The starting design was a 122-residue nanobody that sat with its CDR3 loop along a helical stretch of the target, a DUF6894 domain-containing protein from Microvirga, while CDR1 and CDR2 reached the neighbouring strands and loops.

Target sequence: MPRLFFHVRFDHHSRSRDELGLDFPDVETACAEAVRAAKDLRDEFVAQGQNLRDYVIEVENVSGELVFRLPFSELFDA

Starting nanobody sequence: EVQLQASGGGLVQAGGSLRLSCAASGSIFFIIIVAWYRQSPGKERELVAKSIDGTTNYADSVKGRFTISNDAAKNTVDLQMNSLKPEDTAVYYCNALFLVRDGSRLVVENVWGQGTQVTVSS

Co-folded model of the target and the binder:
Amino acid sequence: MPRLFFHVRFDHHSRSRDELGLDFPDVETACAEAVRAAKDLRDEFVAQGQNLRDYVIEVENVSGELVFRLPFSELFDA
Amino acid sequence: EVQLQASGGGLVQAGGSLRLSCAASGSIFFIIIVAWYRQSPGKERELVAKSIDGTTNYADSVKGRFTISNDAAKNTVDLQMNSLKPEDTAVYYCNALFLVRDGSRLVVENVWGQGTQVTVSS
Repeated sequence: MPRLFFHVRFDHHSRSRDELGLDFPDVETACAEAVRAAKDLRDEFVAQGQNLRDYVIEVENVSGELVFRLPFSELFDA
Repeated sequence: EVQLQASGGGLVQAGGSLRLSCAASGSIFFIIIVAWYRQSPGKERELVAKSIDGTTNYADSVKGRFTISNDAAKNTVDLQMNSLKPEDTAVYYCNALFLVRDGSRLVVENVWGQGTQVTVSS
């Protein structure tokens, strides 16, 4: 089971790092979870009047390779 | 379940200082947004200070007087309040948006702490 790390990038210089990771059956399942979590974050940010178009979820494997990148701009229709 | 506890309120004379602390407990994955709100008698709850991973925003009424900061432990967020005015009298609440680990799922939690009373006398 691959262990994947879900980092949230706030800007070019700042990233909240996932230091524990989670085990998934495969990368596709982890990417689906990232999309679901990002949509929940988007909904909460909108409810608080925040526009976080520059935020990015970056999913990395144990080697530090980026396996999935989800910019919040792709979740907003503006 | 993630819980927040605000502390540090009290009675202080105008011009004085207080430091509020917001402590988180539970199975936290990581903190996304931390905010301090206040509610004065007869008014709606208003945002005082917000921190999104080092980026801070303040209400105009507190700029230059209040500072939001993280403790070394990373499980607490403090609000340093200087040059307090009677208008700052309110119940202060901390609020945080977490990613919480629940098995293989990442769950977004929006959590509010219980309020702490700040009273600033003339």

Residues were numbered sequentially along each chain, without an antibody scheme. The interface was largely hydrophobic, with nanobody Phe30, Ile32, Ile33, Leu97, Leu106 and Val108 covering target side chains that included Phe6, Val8, Leu41 and Phe45. Nanobody Arg101 formed a salt bridge with target Asp18, and nanobody Asn110 hydrogen-bonded to target Glu44. All structures were predicted, and each effect was judged by computation, with no laboratory measurement.

Mutant I31L/T55S/L106V changed two residues without steady target contacts, together with Leu106, which lay against target Phe6, Leu22 and Ala37 and made backbone hydrogen bonds to target Glu33 and Arg36. The modelled interface deteriorated, and the starting design remained the current lead. The mutant could not be placed reliably, but valine may have been too short to fill the leucine site.

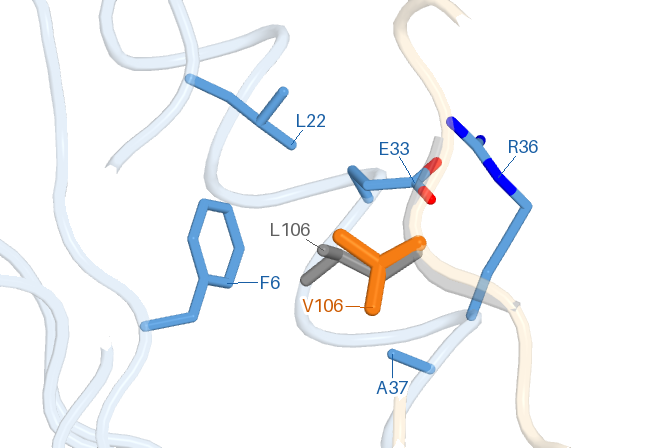
L106V beside target Phe6, Leu22, Glu33, Arg36 and Ala37, with the old side chain in grey, the new one in orange and target residues in blue. Throughout, dashed lines are the polar contacts of just the one model drawn; the discussion ignores those that don't recur across predictions.

In I33S/L97N, polar residues replaced Ile33 and Leu97, which both rested on target Phe45, with Leu97 also touching target Glu44. This gave a poorer modelled interface. No dependable pose emerged, plausibly because serine and asparagine offer little hydrophobic cover for an aromatic ring.

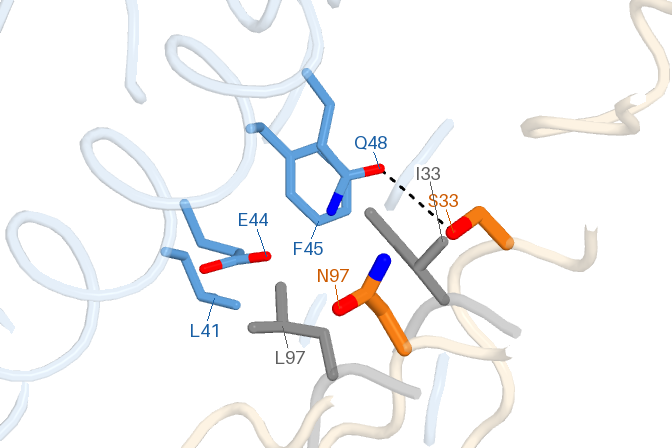
L97N and I33S with target Leu41, Glu44, Phe45 and Gln48.

F30Y/T55Q/L97I altered Phe30, which touched target Val8 and Ser16, along with the non-contacting Thr55 and Leu97 on the target helix. The modelled interface was essentially unchanged, and the lead was kept. Tyr30 retained only target Ser16, Gln55 grazed target Asp11, and Ile97 traded target Phe45 for Gln48 while keeping Glu44, which nanobody Val108 now also reached. The conservative changes at 30 and 97 appeared to redistribute contacts without net gain.

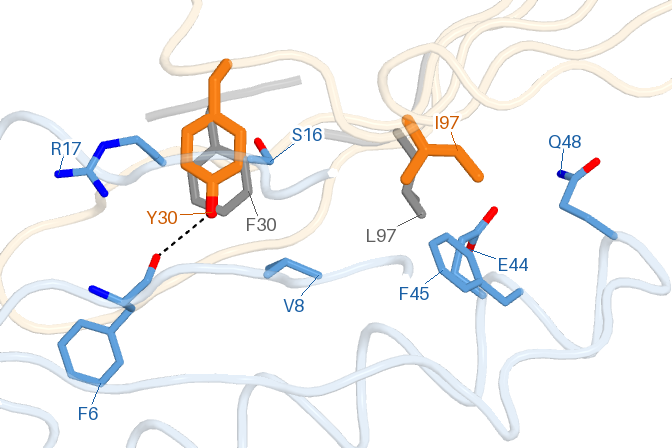
F30Y and L97I with target Val8, Ser16, Glu44, Phe45 and Gln48.

G103L/S104A/N110Y replaced Gly103 and Ser104, which both brushed the target loop around Leu22, and Asn110, the hydrogen-bond partner of target Glu44. Deterioration of the modelled interface followed. The binding geometry was uncertain, though losing the asparagine's hydrogen bond was one possible cause.

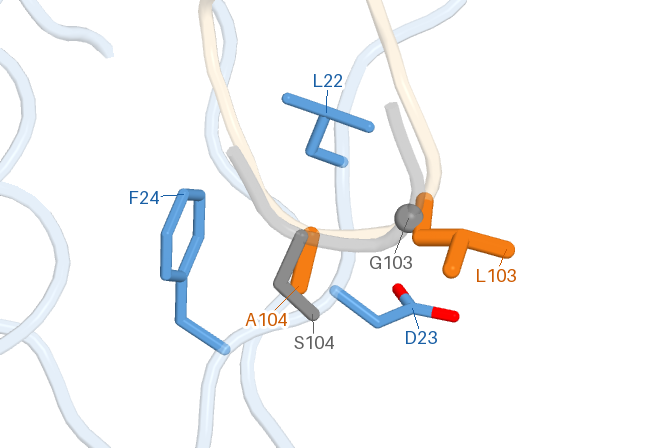
S104A and G103L near target Leu22, Asp23 and Phe24.

Mutant R105Y/V108M changed Arg105, which lay against target Glu33 and the like-charged Arg36, and Val108, which touched target Asp40 and Leu41. The modelled interface worsened, with no reliable placement. Any relief of charge repulsion may have been outweighed by losing the positive charge near the glutamate, or by crowding the helix with methionine.

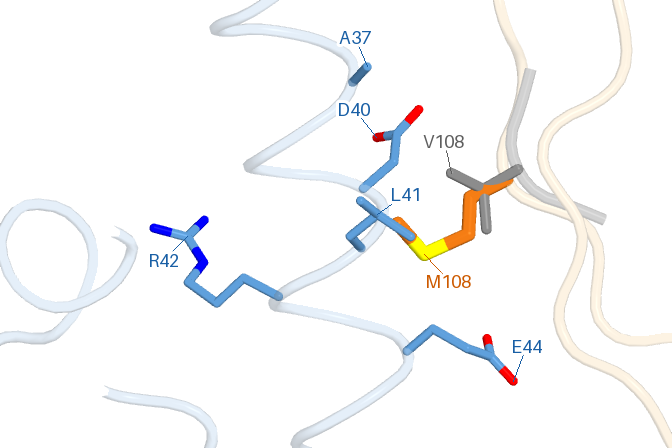
V108M, laid onto the earlier design's pose, with target Ala37, Asp40, Leu41 and Glu44.

R101I/R105E exchanged both Arg105 and Arg101, the latter paired with target Asp18 and lying along target Leu20 and Leu22. Here the modelled interface deteriorated, and the pose was unresolved. Isoleucine could not offer the aspartate a polar partner, and the new glutamate may have been repelled by target Glu33.

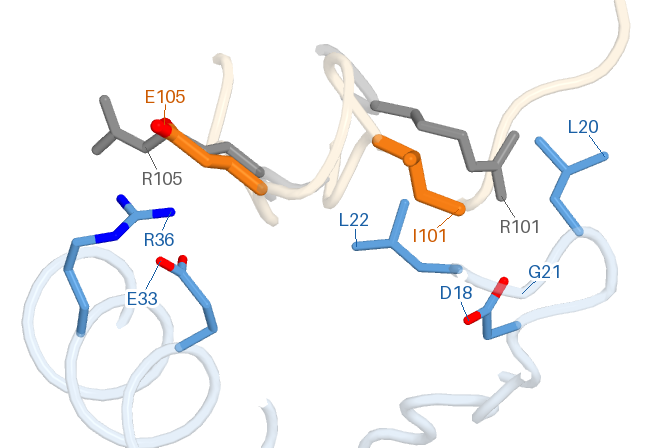
R101I and R105E with target Asp18, Leu20, Leu22, Glu33 and Arg36.

I33A/R105P/L106R combined a truncation of Ile33, next to target Phe45, with changes to the CDR3 pair beside target Glu33 and Arg36. The result was a worse modelled interface and no trustworthy pose. Reduced hydrophobic cover, a proline-constrained backbone and a charge near target Phe6 could each have contributed.

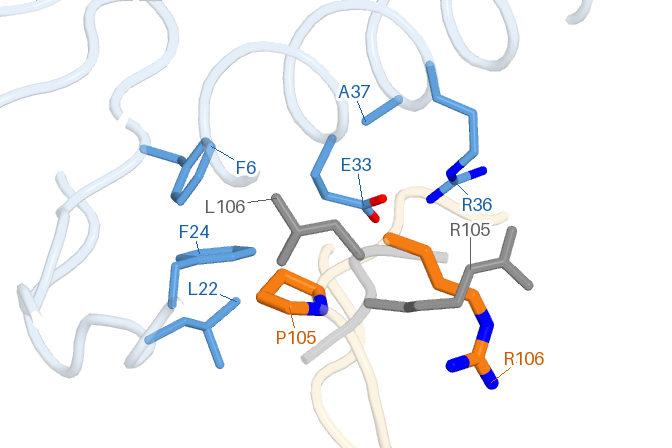
R105P and L106R, laid onto the earlier design's pose, with target Phe6, Leu22, Glu33 and Arg36.

In I33V/L106S/V107F, the residues contacting target Phe45 and Phe6 were shortened, while Val107, which only skimmed target Arg36, was enlarged. The modelled interface declined. Although no contacts could be assigned, a small polar serine seemed ill suited to the nonpolar surroundings of position 106.

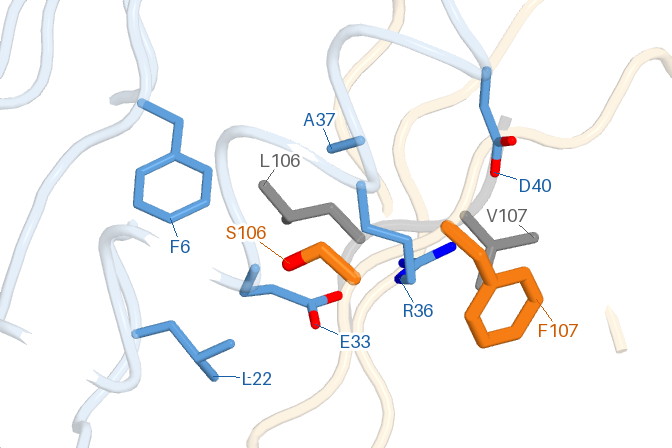
L106S and V107F with target Phe6, Leu22, Arg36, Ala37 and Asp40.

S104A/L106I removed the hydroxyl of Ser104, at the edge of target residues Leu22 to Phe24, and swapped Leu106, against target Phe6, for its isomer. No appreciable change in the modelled interface resulted, and the lead stayed. Preserved hydrophobic bulk might explain this, but the mutant lacked a reliable pose, leaving the apparent tolerance uncertain.

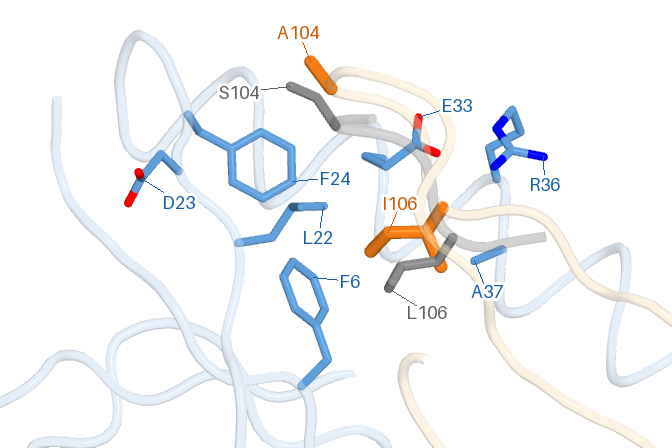
L106I and S104A with target Phe6, Leu22, Phe24 and Ala37.

D53A/L106P/V108I changed Asp53, which touched target Phe10, and the helix-facing Leu106 and Val108. The modelled interface deteriorated, and the nanobody could not be positioned with confidence. Proline lacks a backbone NH and may have disturbed the main-chain hydrogen bonding at 106, although the other mutations could not be excluded.

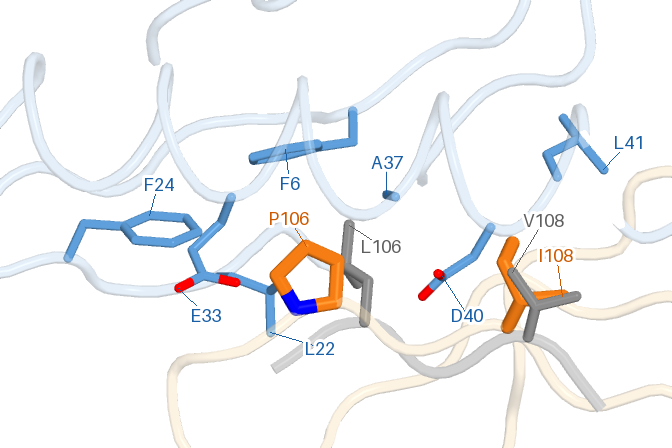
L106P and V108I with target Phe6, Glu33, Ala37, Asp40 and Leu41.

Mutant I28D/S104L/L106M replaced the non-contacting Ile28, the lightly engaged Ser104, and Leu106 in its site by target Phe6, Leu22 and Ala37. The modelled interface improved, making this the current lead. Leu104 settled on target Phe24, Met106 touched target Phe6 and Glu33 and kept both backbone hydrogen bonds, and Asp28 grazed target Leu20. Nearby, nanobody Phe30 moved from target Val8 toward Arg17 and Asp18, nanobody Ile32 gained target Phe10, and nanobody Phe29 and Asp53 lost their original contacts. Added hydrophobic contact and methionine's flexibility probably helped, but no mutation was isolated.

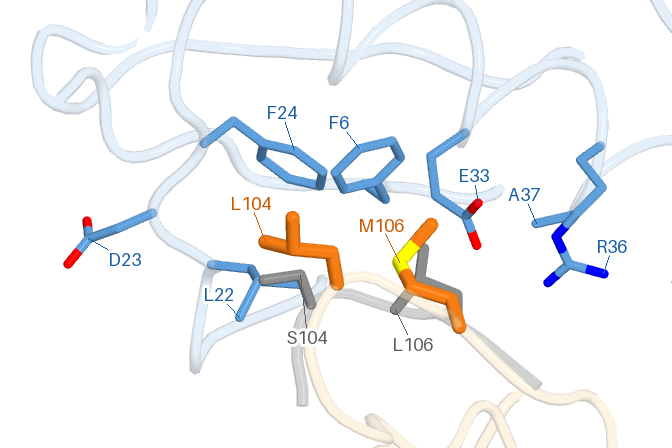
L106M and S104L with target Phe6, Phe24, Glu33 and Arg36.

On this background, I52H/M106K changed Ile52, now against target Phe10, and Met106, against target Phe6. The modelled interface deteriorated sharply, with no credible pose. Lysine resembles methionine in length, so its charge was a likelier problem than its size, and histidine also made the other aromatic contact more polar.

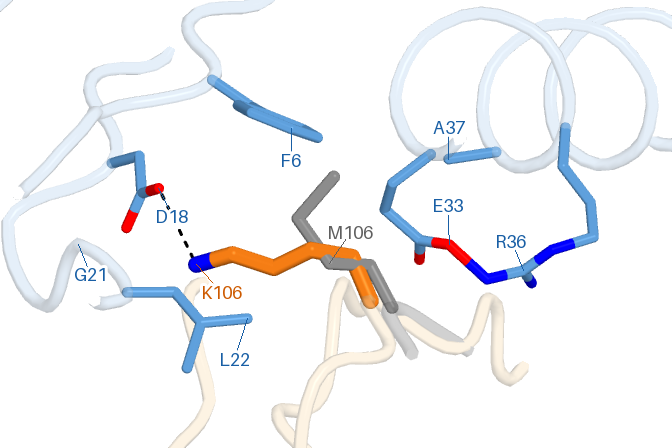
M106K with target Phe6, Leu22, Glu33, Arg36 and Ala37.

D53A/T55R/R101Y altered Asp53, now hydrogen-bonded to the backbone of target Arg15, and Thr55, which skimmed target Ser14. It also replaced Arg101, which bonded to target Asp18 and the Gly21 backbone. The modelled interface held roughly steady, so the mutations were not retained. Tyr101 hydrogen-bonded to target Asp18 and spread over target Phe6 and Leu20 to Leu22. Ala53 touched target Phe10, Ser14 and Arg15, and Arg55 formed a salt bridge with target Asp11. These gains may have been offset by losing the Asp53 hydrogen bond and the contacts of nanobody Ile32 and Ile33 with target Leu41 and Phe10, respectively.

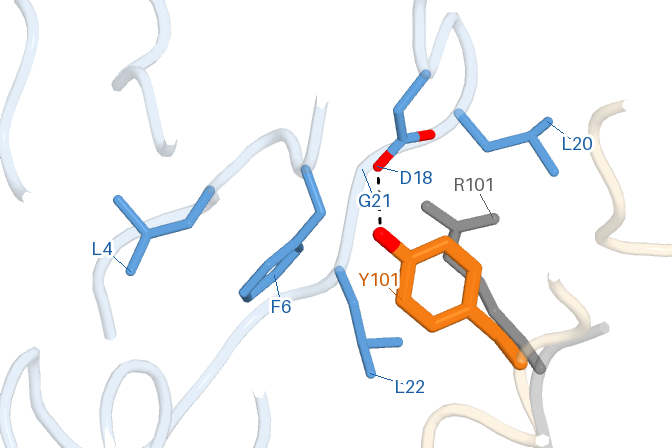
R101Y with target Phe6, Asp18, Leu20, Gly21 and Leu22.

V34A/R101Y paired the same replacement of the Asp18-bound arginine with a truncation of Val34, which had no steady target contact. The modelled interface improved, and this mutant became the current lead. Tyr101 made the same contacts as before, while Ala34 stayed off the target. Nanobody Leu97 gained target Leu41, and nanobody Asn110 lost its packing against target Glu44. Tyrosine plausibly suited the loop by combining a hydroxyl for the aspartate with a ring for the leucines, but the preceding neutral result suggested that the accompanying mutations also mattered.

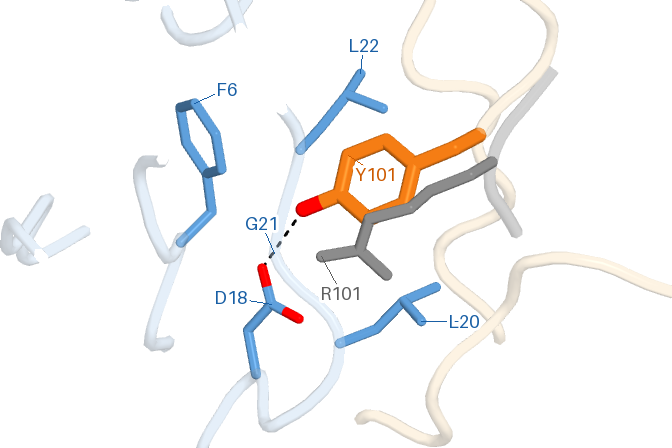
R101Y among target Phe6, Asp18, Leu20 and Leu22.

F30W/T55P/G103Y changed Phe30, then against target Arg17 and Asp18, together with Thr55 and Gly103, which lightly touched target His13/Ser14 and Leu22, respectively. An improved modelled interface made this the current lead. Trp30 extended to target Phe6 and Ser16 and hydrogen-bonded to target Asp18, whereas Pro55 and Tyr103 had no steady contacts. Nanobody Tyr101 relinquished target Phe6, and nanobody Asn110 again packed against target Glu44. The larger indole ring and its NH donor were the likeliest source of the gain, though effects of the other mutations on loop shape remained possible.

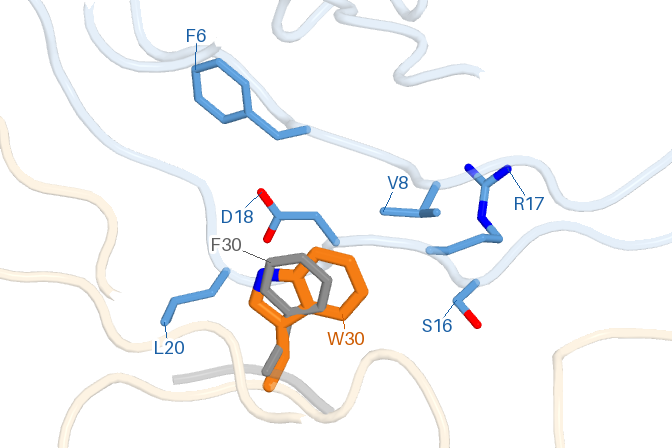
F30W with target Phe6, Ser16, Arg17 and Asp18.

Y101H/V108F replaced Tyr101, on the target Asp18 loop, and Val108, which sat against target Ala37, Asp40 and Leu41. A large deterioration of the modelled interface followed. His101 preserved the tyrosine's contacts, while Phe108 left target Asp40 and reached target Val8 and Ile57. Nanobody Trp30 lost target Phe6, and nanobody Ile32 lost target Leu41 and its backbone hydrogen bond to target Ser16, gaining target Phe10. This pattern suggested that the bulky phenylalanine displaced CDR1, although histidine could have contributed.

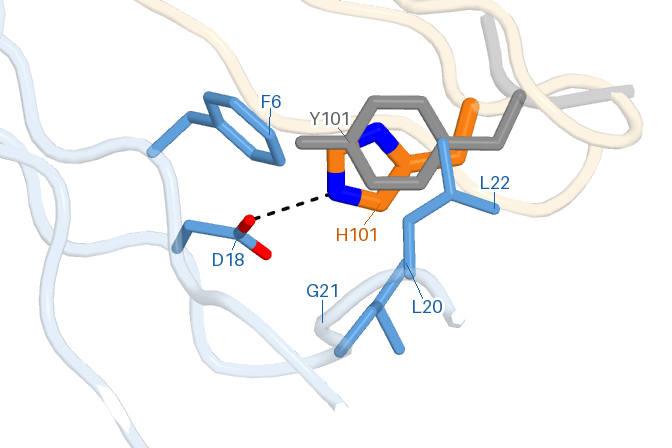
Y101H with target Phe6, Asp18, Leu20, Gly21 and Leu22.

D102P/R105Y changed Asp102, which brushed target Leu22, and Arg105, by then in a salt bridge with target Glu33. The modelled interface worsened, and the lead was retained. Pro102 made no steady contact, Tyr105 only grazed target Leu22 and Glu33, and nanobody Leu104 lost target Pro25. Loss of the charge pair was a likely cause, perhaps compounded by proline reshaping the loop.

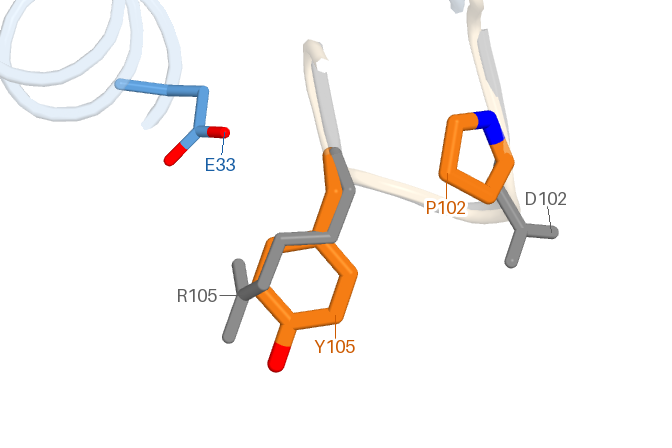
R105Y and D102P with target Glu33.

The best design overall carried I28D/F30W/V34A/T55P/R101Y/G103Y/S104L/L106M. Its interface was confidently predicted and much improved over that of the starting design.

Final nanobody sequence: EVQLQASGGGLVQAGGSLRLSCAASGSDFWIIIAAWYRQSPGKERELVAKSIDGPTNYADSVKGRFTISNDAAKNTVDLQMNSLKPEDTAVYYCNALFLVYDYLRMVVENVWGQGTQVTVSS

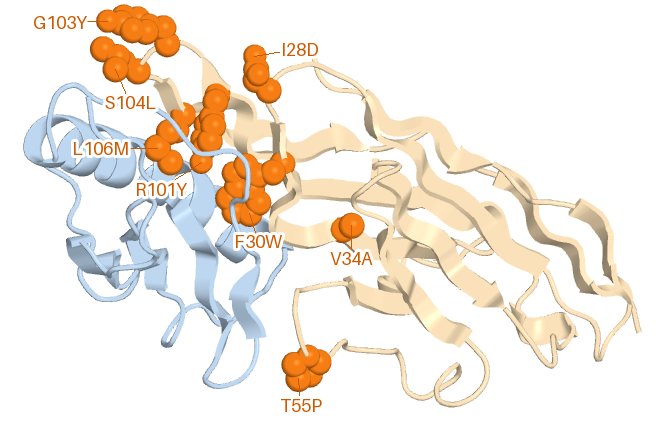
The final complex, with the target in pale blue, the nanobody in pale orange and side chains that differ from the start as orange spheres.

Taken together, the predictions favored a binder that covered the target's hydrophobic surface and supplied polar partners to the acidic residues around it. Nanobody Ile32, Ile33, Ile52 and Leu97 provided aliphatic cover for target Val8, Phe10, Leu41 and Phe45. Position 106 suited a fairly long, uncharged hydrophobic residue such as methionine beside target Phe6 and Ala37, with its backbone bonded to target Glu33. Position 104 suited leucine against target Phe24 and Pro25, and position 108 a compact valine against the helix. Aromatic hydrogen-bond donors, Trp30 and Tyr101, were favored around target Asp18, as were Arg105 opposite target Glu33 and Asn110 opposite target Glu44. The predictions argued against short, polar, charged or proline residues at 106, bulk at 108, smaller or polar replacements over target Phe45, and removal of the positive charge at 105. Because every mutant combined several mutations, these preferences remained inferences about individual positions.